Researcher: The target is a bacterial DUF523 domain-containing protein: MEKILISACLVGDKVRYDGRSNYTPLIKQLMEKYELIPFCPEVEGGLLVPRNPSEQKNHKVFDNKGKEVTAYFEKGAELAYNICLYLNIRIAILKERSPSCGVHQVYDGSFSGKLVNGMGVTAKYLKQKGVAVFNEEEILSLLNQ

The starting design is a 76-residue minibinder: RKKTVRELEADLRRLERRARRRLNREDREDFERNLDVANTLIRTYKRRGPLTAAEMRLLRSINRELIRQYRELVAR

Predicted starting complex, target first:
Amino acid sequence: MEKILISACLVGDKVRYDGRSNYTPLIKQLMEKYELIPFCPEVEGGLLVPRNPSEQKNHKVFDNKGKEVTAYFEKGAELAYNICLYLNIRIAILKERSPSCGVHQVYDGSFSGKLVNGMGVTAKYLKQKGVAVFNEEEILSLLNQ
Amino acid sequence: RKKTVRELEADLRRLERRARRRLNREDREDFERNLDVANTLIRTYKRRGPLTAAEMRLLRSINRELIRQYRELVAR
């Protein structure tokens, strides 16, 4: 069965900055076709749960207290790719709007709820390395292939 | 009998301590990459509980590779 990387919060892991998850109801259908490998780039890159929320700005990542946390995000992206490489994972399903995992949109760095077109640090890195990246809104399209 | 994740973790910590005294910069990158992946799987186990079969196979495979890498360092 083909393996896919999936943002850990989408399978119910409580790894959000606030300690919650982002469970998606399509997980059971995905598991009928794929072996899911959950991963949270922020936690694996060294950030705690709970933690201050973060947003991207000017190719860096800052938390809402002004602390730069870019290196944690970059470490998480590298680890995500290493997992993909070692497990021969070619597809990742990533949480939209996340500063790590956003596929089409991220917050703009103002902590005001404003979205811009852009990619999370992990999503961008995986795409650059040849991994096909999708957000949770695109799962139905993936299932119909 | 196959080792548990915690037994593999203990083995990994012993190996890591021994290897740090011997790694040059080139050997260090590959060893540390493998170590980072193993540590990620161990943290996943501690957070989520049992690893998937694929994750468990990877953890065992990486543990064997780290041992092989260390033996190559010692043999130089």
């Amino acid at each position: 069965m083909e393996k896919i990387l999936i943002s850990a919060c989408l399978v119910g892991d409580k790894v959000r900055y606030d300690g919650r998850s982002n469970y998606t109801p399509l997980i059971k259908q995905l598991m009928e076709k794929y072996e899911l490998i959950p991963f949270c780039p922020e936690v694996e890159g060294g950030l705690l749960v709970p933690r201050n929320p973060s947003e991207q700005k000017n190719h860096k990542v800052f938390d809402n207290k002004g602390k730069e946390v870019t290196a944690y995000f970059e470490k998480g992206a590298e680890l995500a790719y290493n997992i993909c490489l070692y497990l021969n994972i070619r597809i990742a399903i990533l949480k939209e709007r996340s500063p790590s995992c956003g596929v089409h949109q991220v917050y703009d760095g103002s902590f005001s709820g404003k979205l811009v077109n852009g990619m999370g640090v992990t999503a961008k890195y995986l795409k650059q390395k040849g991994v096909a990246v999708f957000n949770e809104e695109e799962i139905l399209s993936l299932l119909n292939q | 009998r196959k080792k548990t994740v915690r037994e593999l973790e203990a083995d990994l910590r012993r190996l890591e301590r021994r290897a740090r005294r011997r790694l040059n910069r080139e050997d260090r990158e590959d060893f540390e990459r493998n170590l980072d992946v193993a540590n990620t799987l161990i943290r996943t186990y501690k957070r989520r509980g049992p690893l998937t079969a694929a994750e468990m196979r990877l953890l065992r495979s990486i543990n064997r590779e780290l041992i092989r890498q260390y033996r190559e360092l010692v043999a130089r």

How does it sit?

Modeller: It has no reliable placement on the target. All structures and binding outcomes here are computed, reflecting a model's view of the interface rather than any measurement. Each variant is compared with the parent sequence, the best design so far. Substitutions are always in the binder.

Researcher: Characterise the binding outcome of Arg33Met, Asp36Gln, Arg43Met and Arg48Lys.

Modeller: Impaired binding is predicted. These second-helix substitutions remove three charges, but neither design docks convincingly, so no contact explains the decline.

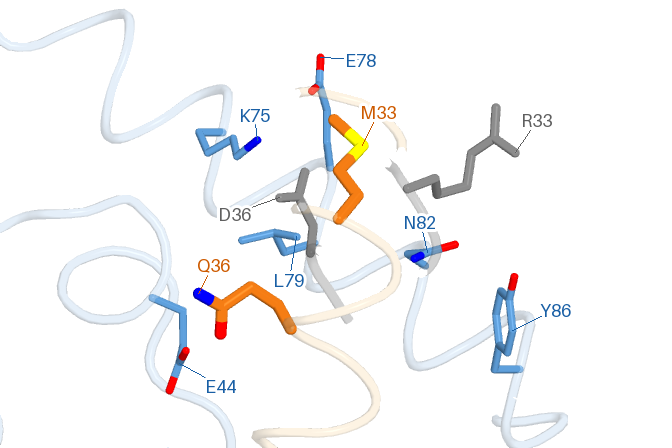
Arg33Met and Asp36Gln with target Lys75, Leu79 and Asn82, showing old side chains in gray, new ones in orange and target residues in blue. Only one of the repeated predictions is pictured each time, with dashes for its possible hydrogen bonds; a bond that most other predictions lack is treated as absent in the text.

Researcher: What verdict would you give Asn34Leu, Val37Glu, Arg43Lys and Arg57Trp?

Modeller: Unfavourable; predicted binding goes down. The second helix gains a leucine and an acid, and the third a bulky aromatic, without settling the binder.

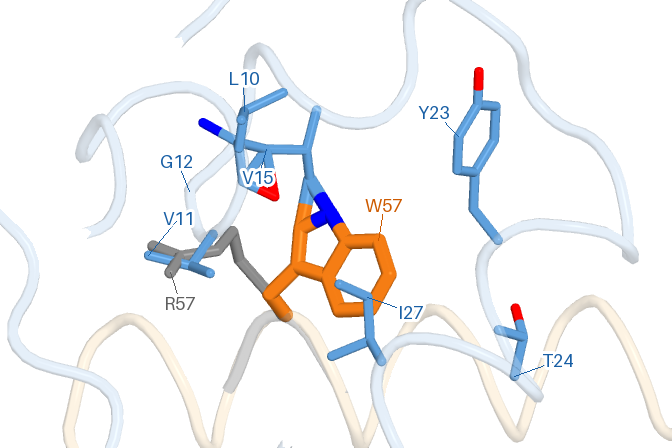
Arg57Trp, overlaid, with target Val11, Val15 and Tyr23.

Researcher: Could Thr40Arg cost the binder some grip?

Modeller: Yes, the modelled grip loosens. A long, charged side chain replaces a compact one in the second helix, with no dependable contacts to explain the effect.

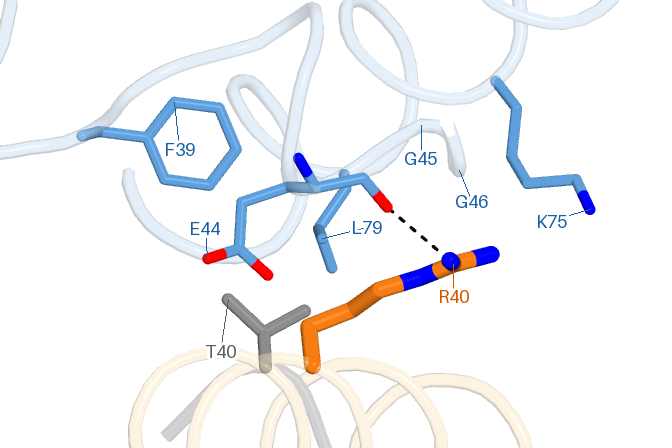
Thr40Arg with target Phe39, Glu44 and Leu79.

Researcher: Does binding survive Lys46Asn intact?

Modeller: Yes, it is predicted to stay about the same. This second-helix charge seems to matter little while the placement remains uncertain.

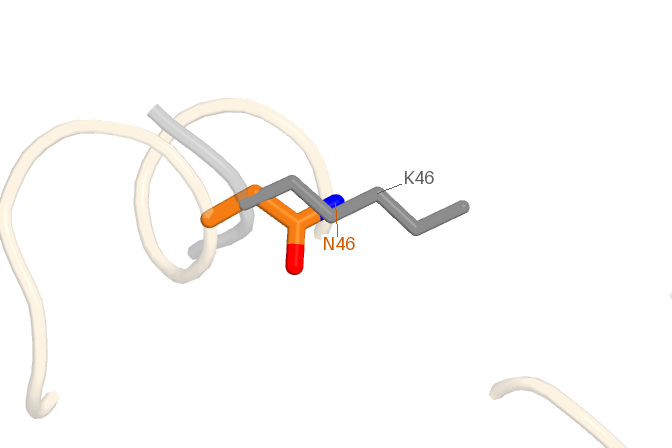
Lys46Asn, with no target residue close enough to draw.

Researcher: How would you characterise Asp36Asn, Arg48Ala, Glu55Leu and Arg57Tyr?

Modeller: Essentially unchanged binding, by prediction. Four charges vanish across the second and third helices, and the binder still finds no definite site. The starting design remains the parent sequence.

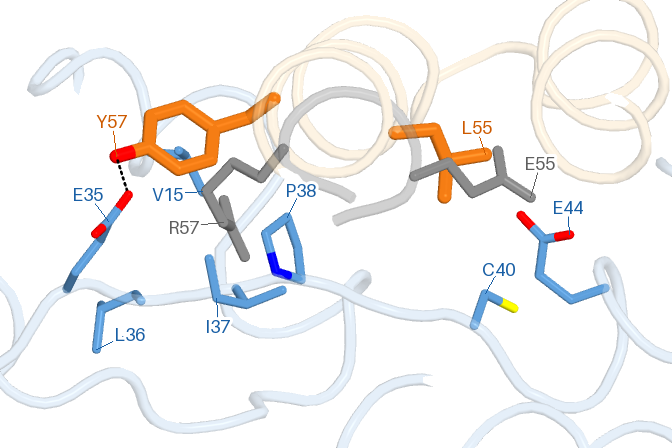
Arg57Tyr and Glu55Leu, overlaid, with target Glu35, Ile37 and Pro38.

Researcher: Your verdict on Asp36Glu, Leu41Tyr, Arg43Lys and Arg47Lys?

Modeller: Unfavourable; computed binding falls. Three substitutions preserve charge, while tyrosine adds bulk to the second helix. Without a trustworthy pose, none can be singled out.

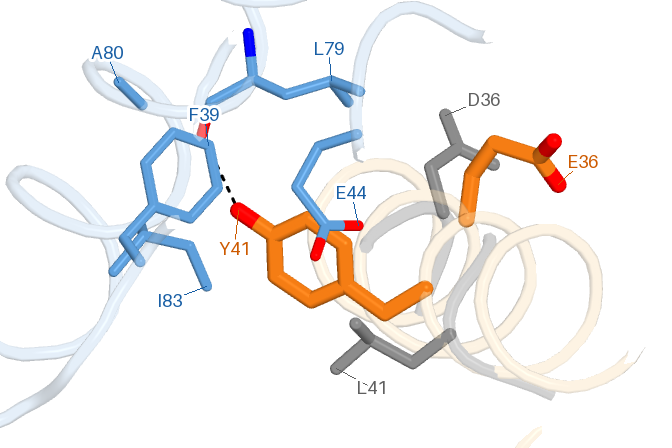
Leu41Tyr and Asp36Glu, overlaid, with target Phe39, Leu79 and Ile83.

Researcher: Could Leu41Tyr, Arg47Lys, Arg48Trp and Leu58Phe cost some grip?

Modeller: Yes, it is expected to loosen. Aromatic rings can bury plenty of surface, but three new ones across the second and third helices yield no clear interface.

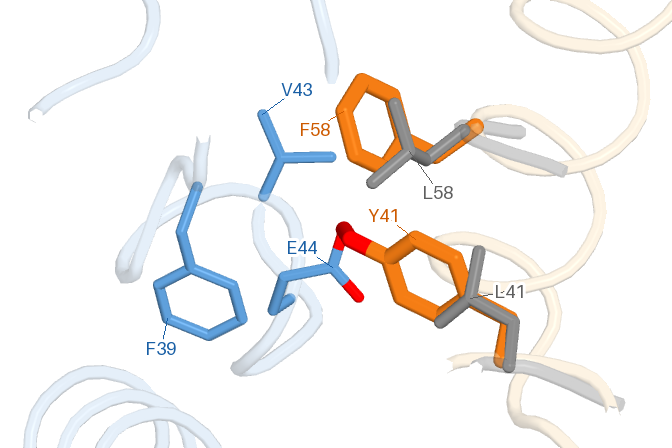
Leu58Phe and Leu41Tyr, overlaid, with target Phe39, Val43 and Glu44.

Researcher: Does binding survive Arg43Ile intact?

Modeller: No, it weakens in the prediction. Contacts remain unresolved, but every replacement of binder Arg43 so far accompanies a decline, suggesting that arginine is useful there.

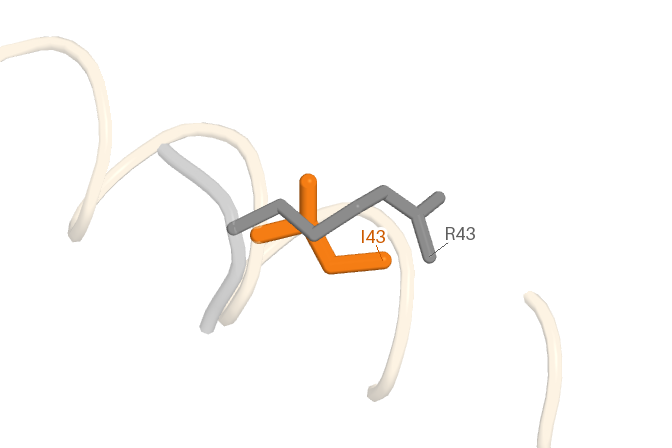
Arg43Ile, overlaid, with no target residue close enough to draw.

Researcher: Characterise the outcome of Arg33Asn.

Modeller: Impaired binding is expected. Asparagine is shorter, uncharged and less suited to a helix. Any of these could matter, as the docking is too uncertain to distinguish them.

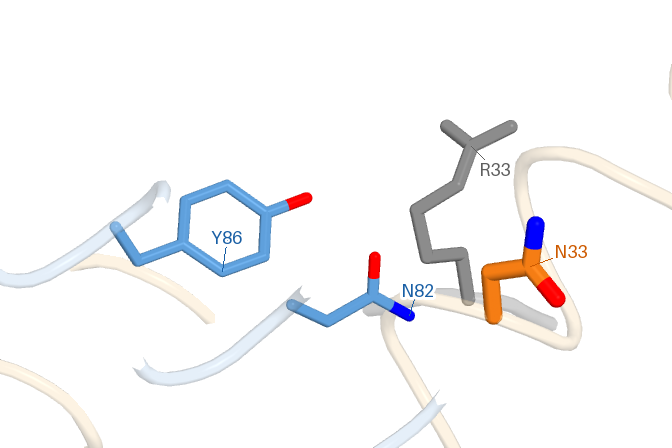
Arg33Asn with target Asn82 and Tyr86.

Researcher: What is the verdict on Leu41Gly, Arg43Ala, Arg48Lys and Glu55Gln?

Modeller: Unfavourable; modelled binding drops. The second helix loses two sizeable side chains and the third an acid, leaving the binder still unplaced.

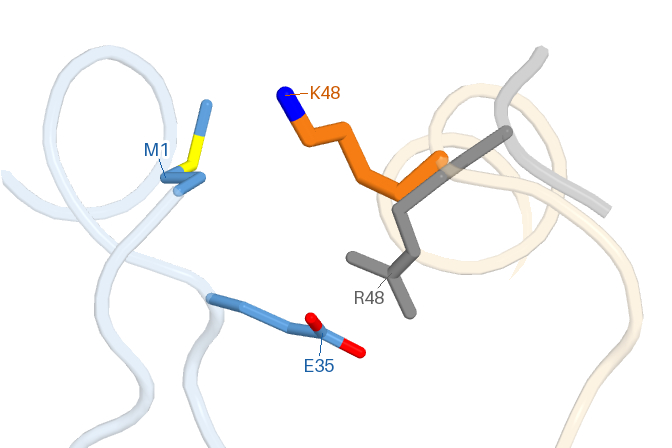
Arg48Lys, overlaid, with target Met1 and Glu35.

Researcher: Could Leu41Gly alone cost some grip?

Modeller: Yes, the predicted grip slackens. No contacts can be assigned, though glycine removes hydrophobic surface and may destabilise the helix.

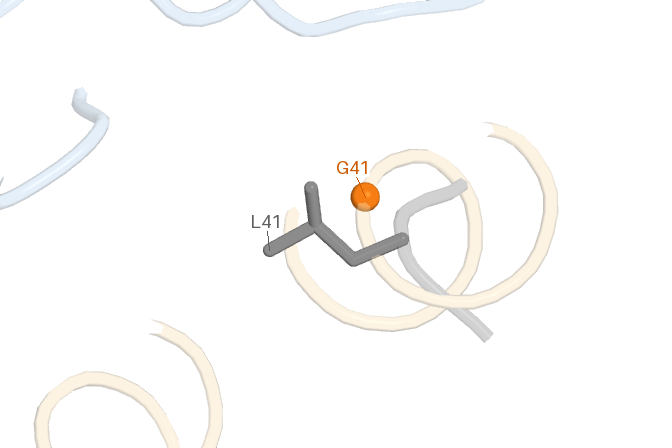
Leu41Gly, overlaid, with no target residue close enough to draw.

Researcher: Does binding survive Leu41Phe, Arg48Glu, Leu58Phe and Ile62Leu intact?

Modeller: No, it is computed to weaken. Three hydrophobic side chains change shape and a charge reverses, with no firm pose to show which matters.

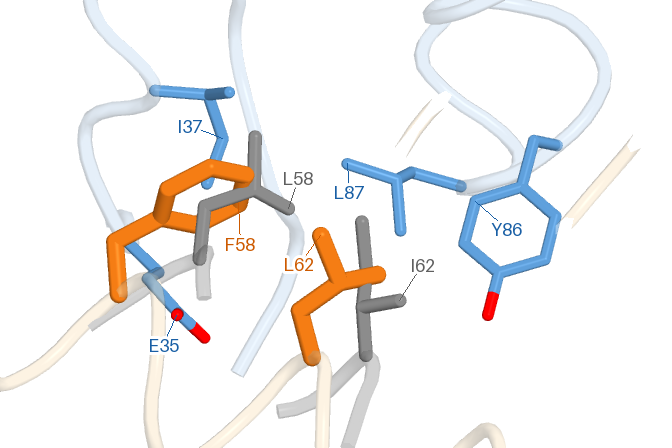
Leu58Phe and Ile62Leu, overlaid, with target Ile37, Tyr86 and Leu87.

Researcher: How would you characterise Asp36Gln alone?

Modeller: Impaired binding, as modelled. A longer, neutral amide replaces the acid, and the unsettled interface offers no explanation.

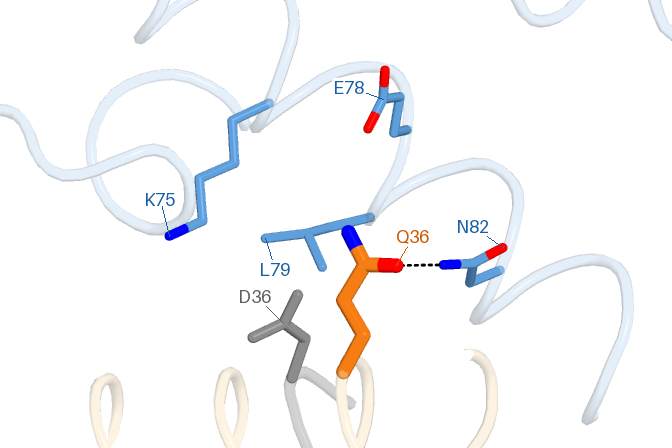
Asp36Gln with target Lys75, Glu78 and Leu79.

Researcher: Your verdict on Asp36Met, Arg43Lys, Arg47Val and Glu55Lys?

Modeller: Unfavourable; expected binding goes down. Two charged positions turn hydrophobic and a third-helix charge flips, without anchoring the binder.

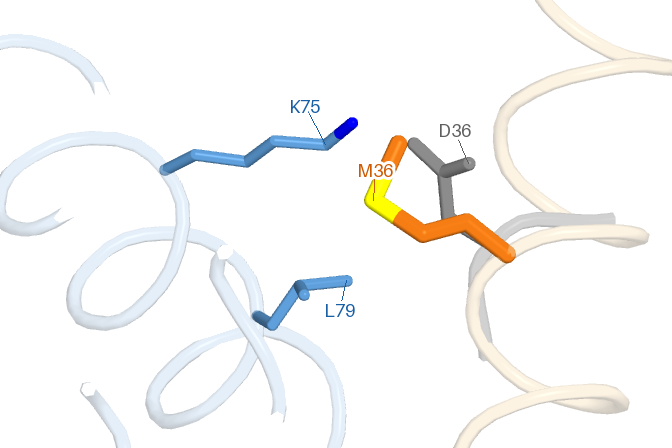
Asp36Met with target Lys75 and Leu79.

Researcher: Could Arg47Lys alone cost some grip?

Modeller: Yes, the computed grip loosens. Charge is preserved, so arginine's reach or broader hydrogen bonding may count, though no reliable contact shows this.

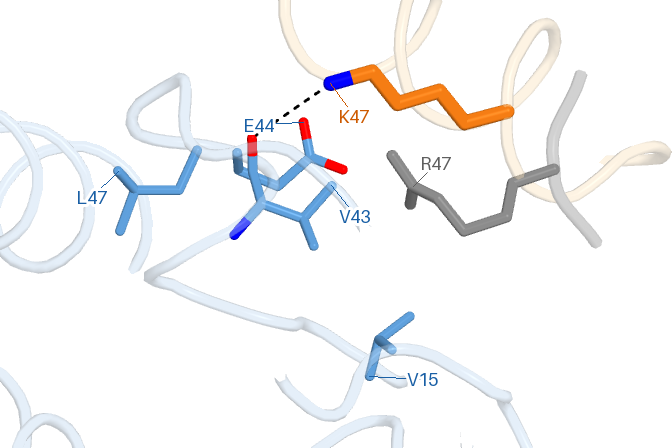
Arg47Lys with target Val43, Glu44 and Leu47.

Researcher: Does binding survive Thr44Ile intact?

Modeller: Yes, and it is predicted to improve greatly. The binder now has a credible pose, with Ile44 in its second helix resting against target Glu44. Isoleucine keeps threonine's branching but replaces the hydroxyl with hydrocarbon, which plausibly suits the nonpolar stem of that glutamate. This variant becomes the parent sequence.

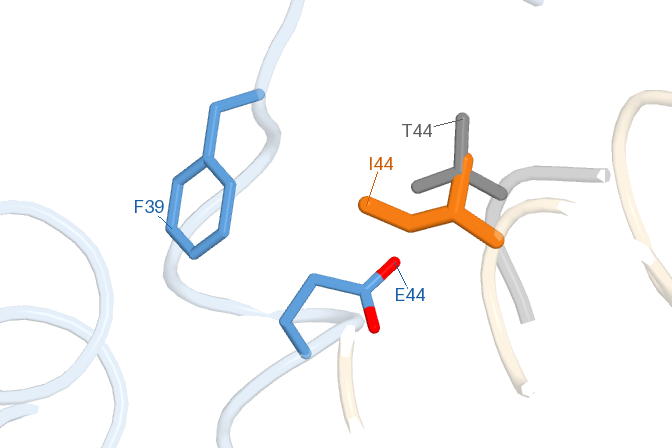
Thr44Ile with target Phe39 and Glu44.

Researcher: Characterise the outcome of Val37Tyr, Leu41Phe, Glu55Ile and Ile62Trp.

Modeller: Severely impaired binding is predicted, and the defined pose is lost. In the parent sequence, binder Val37 lies against target Asn82 and Tyr86, Leu41 grazes Ile83, and Ile62 leans on Tyr86, all on one target helix. Binder Glu55 brushes Ile37 and Pro38 on a target strand. Three larger rings may overcrowd the helical face, though no single substitution can be blamed. The Thr44Ile design remains the parent sequence.

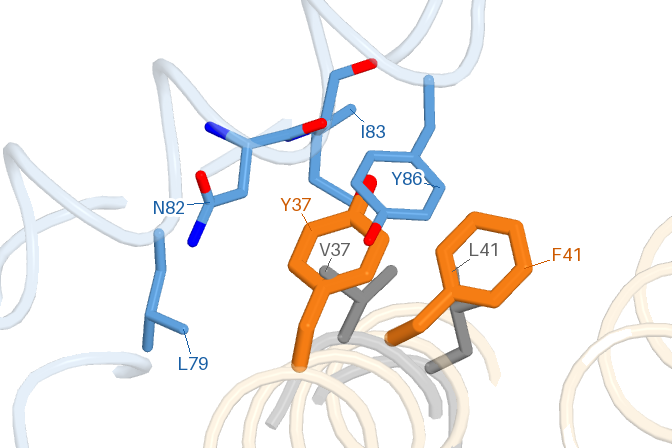
Val37Tyr and Leu41Phe, overlaid, with target Asn82, Ile83 and Tyr86.

Researcher: What verdict would you give Asn34Asp, Asp36Pro, Glu55Asp and Gln69Glu?

Modeller: Strongly favourable; predicted binding rises greatly, and all four carry forward. In the second helix, Asp34 still packs against target Tyr86 but lacks the asparagine's hydrogen bond to it. Position 36 gives up a salt bridge with target Lys75 for a light touch on Leu79. In the third helix, Asp55 loses the faint contact with target Ile37 and Pro38, while Glu69 newly grazes Tyr86.

The pose also shifts. Binder Val37 gains target Ile83, and binder Ile44 gains Pro38 and Phe39. Meanwhile, binder Thr40 leaves target Phe39, Ala54 leaves Lys3, and Arg43 loses its hydrogen bond to the backbone of Glu44. Better hydrophobic seating may outweigh these losses, but the credit belongs to the set.

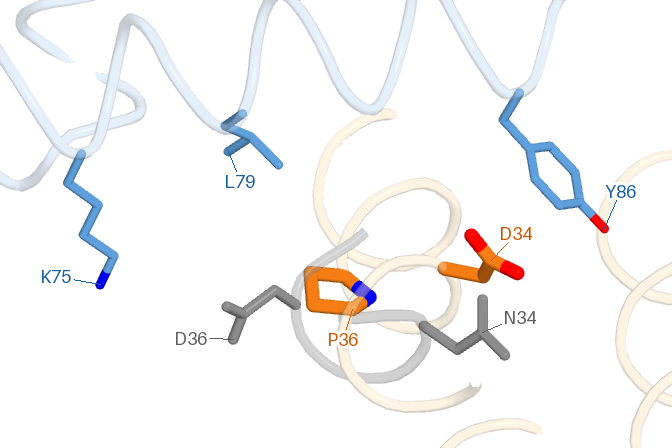
Asn34Asp and Asp36Pro with target Lys75, Leu79 and Tyr86.

Researcher: Could Pro36Ser cost some grip?

Modeller: No, the modelled grip tightens, and serine is kept. Both residues only skim target Leu79, and binder Glu65 stops packing against target Tyr86, so contacts do not explain the gain. Serine restores the backbone hydrogen-bond donor that proline lacks, which may steady the second helix.

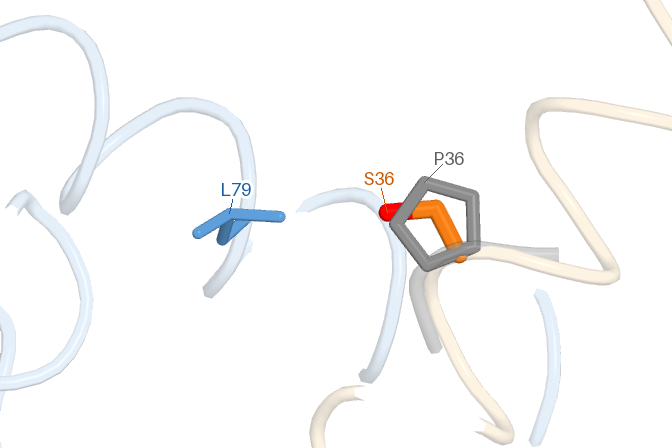
Pro36Ser with target Leu79.

Researcher: Which design is best overall?

Modeller: The one carrying Asn34Asp, Asp36Ser, Thr44Ile, Glu55Asp and Gln69Glu: RKKTVRELEADLRRLERRARRRLNREDREDFERDLSVANTLIRIYKRRGPLTAADMRLLRSINRELIREYRELVAR

Its interface is confidently modelled, and its predicted binding is far better than the starting design's.

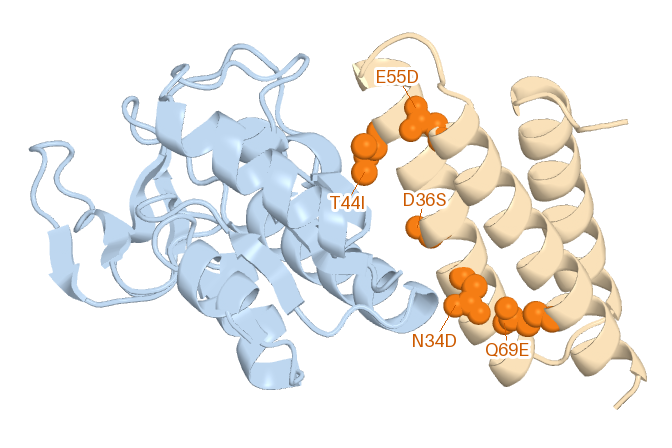
The final complex, with the target pale blue, the binder pale orange and side chains that differ from the start as orange spheres.

Researcher: What does this target want from a binder?

Modeller: The predictions favour compact hydrophobic side chains bordered by arginines. Binder Ile44, the clearest single gain, covers target Phe39 and Glu44, with Thr40 also against Glu44 and Tyr45 on Pro38. Along the target helix, binder Val37 meets Asn82, Ile83 and Tyr86, while Leu41 meets Ile83. From the third helix, Ile62 rests on target Leu87 and Leu66 on Tyr86. Binder Arg33 and Asp34 add packing against target Asn82 and Tyr86, respectively.

The target's acids suit long, positive partners. Binder Arg43 and Arg47 form salt bridges with Glu44, and Arg48 pairs with loop residue Asp13 while lying against Pro38. At binder position 36, serine is preferred to proline, and a salt bridge to target Lys75 appears dispensable.

The predictions discourage glycine at binder position 41, arginine at 40, shortening Arg33, and replacing Arg43 or Arg47, even with lysine, although those comparisons come from designs with uncertain poses. They also disfavour crowding positions 37, 41 and 62 with aromatic rings, a warning that rests on combined substitutions.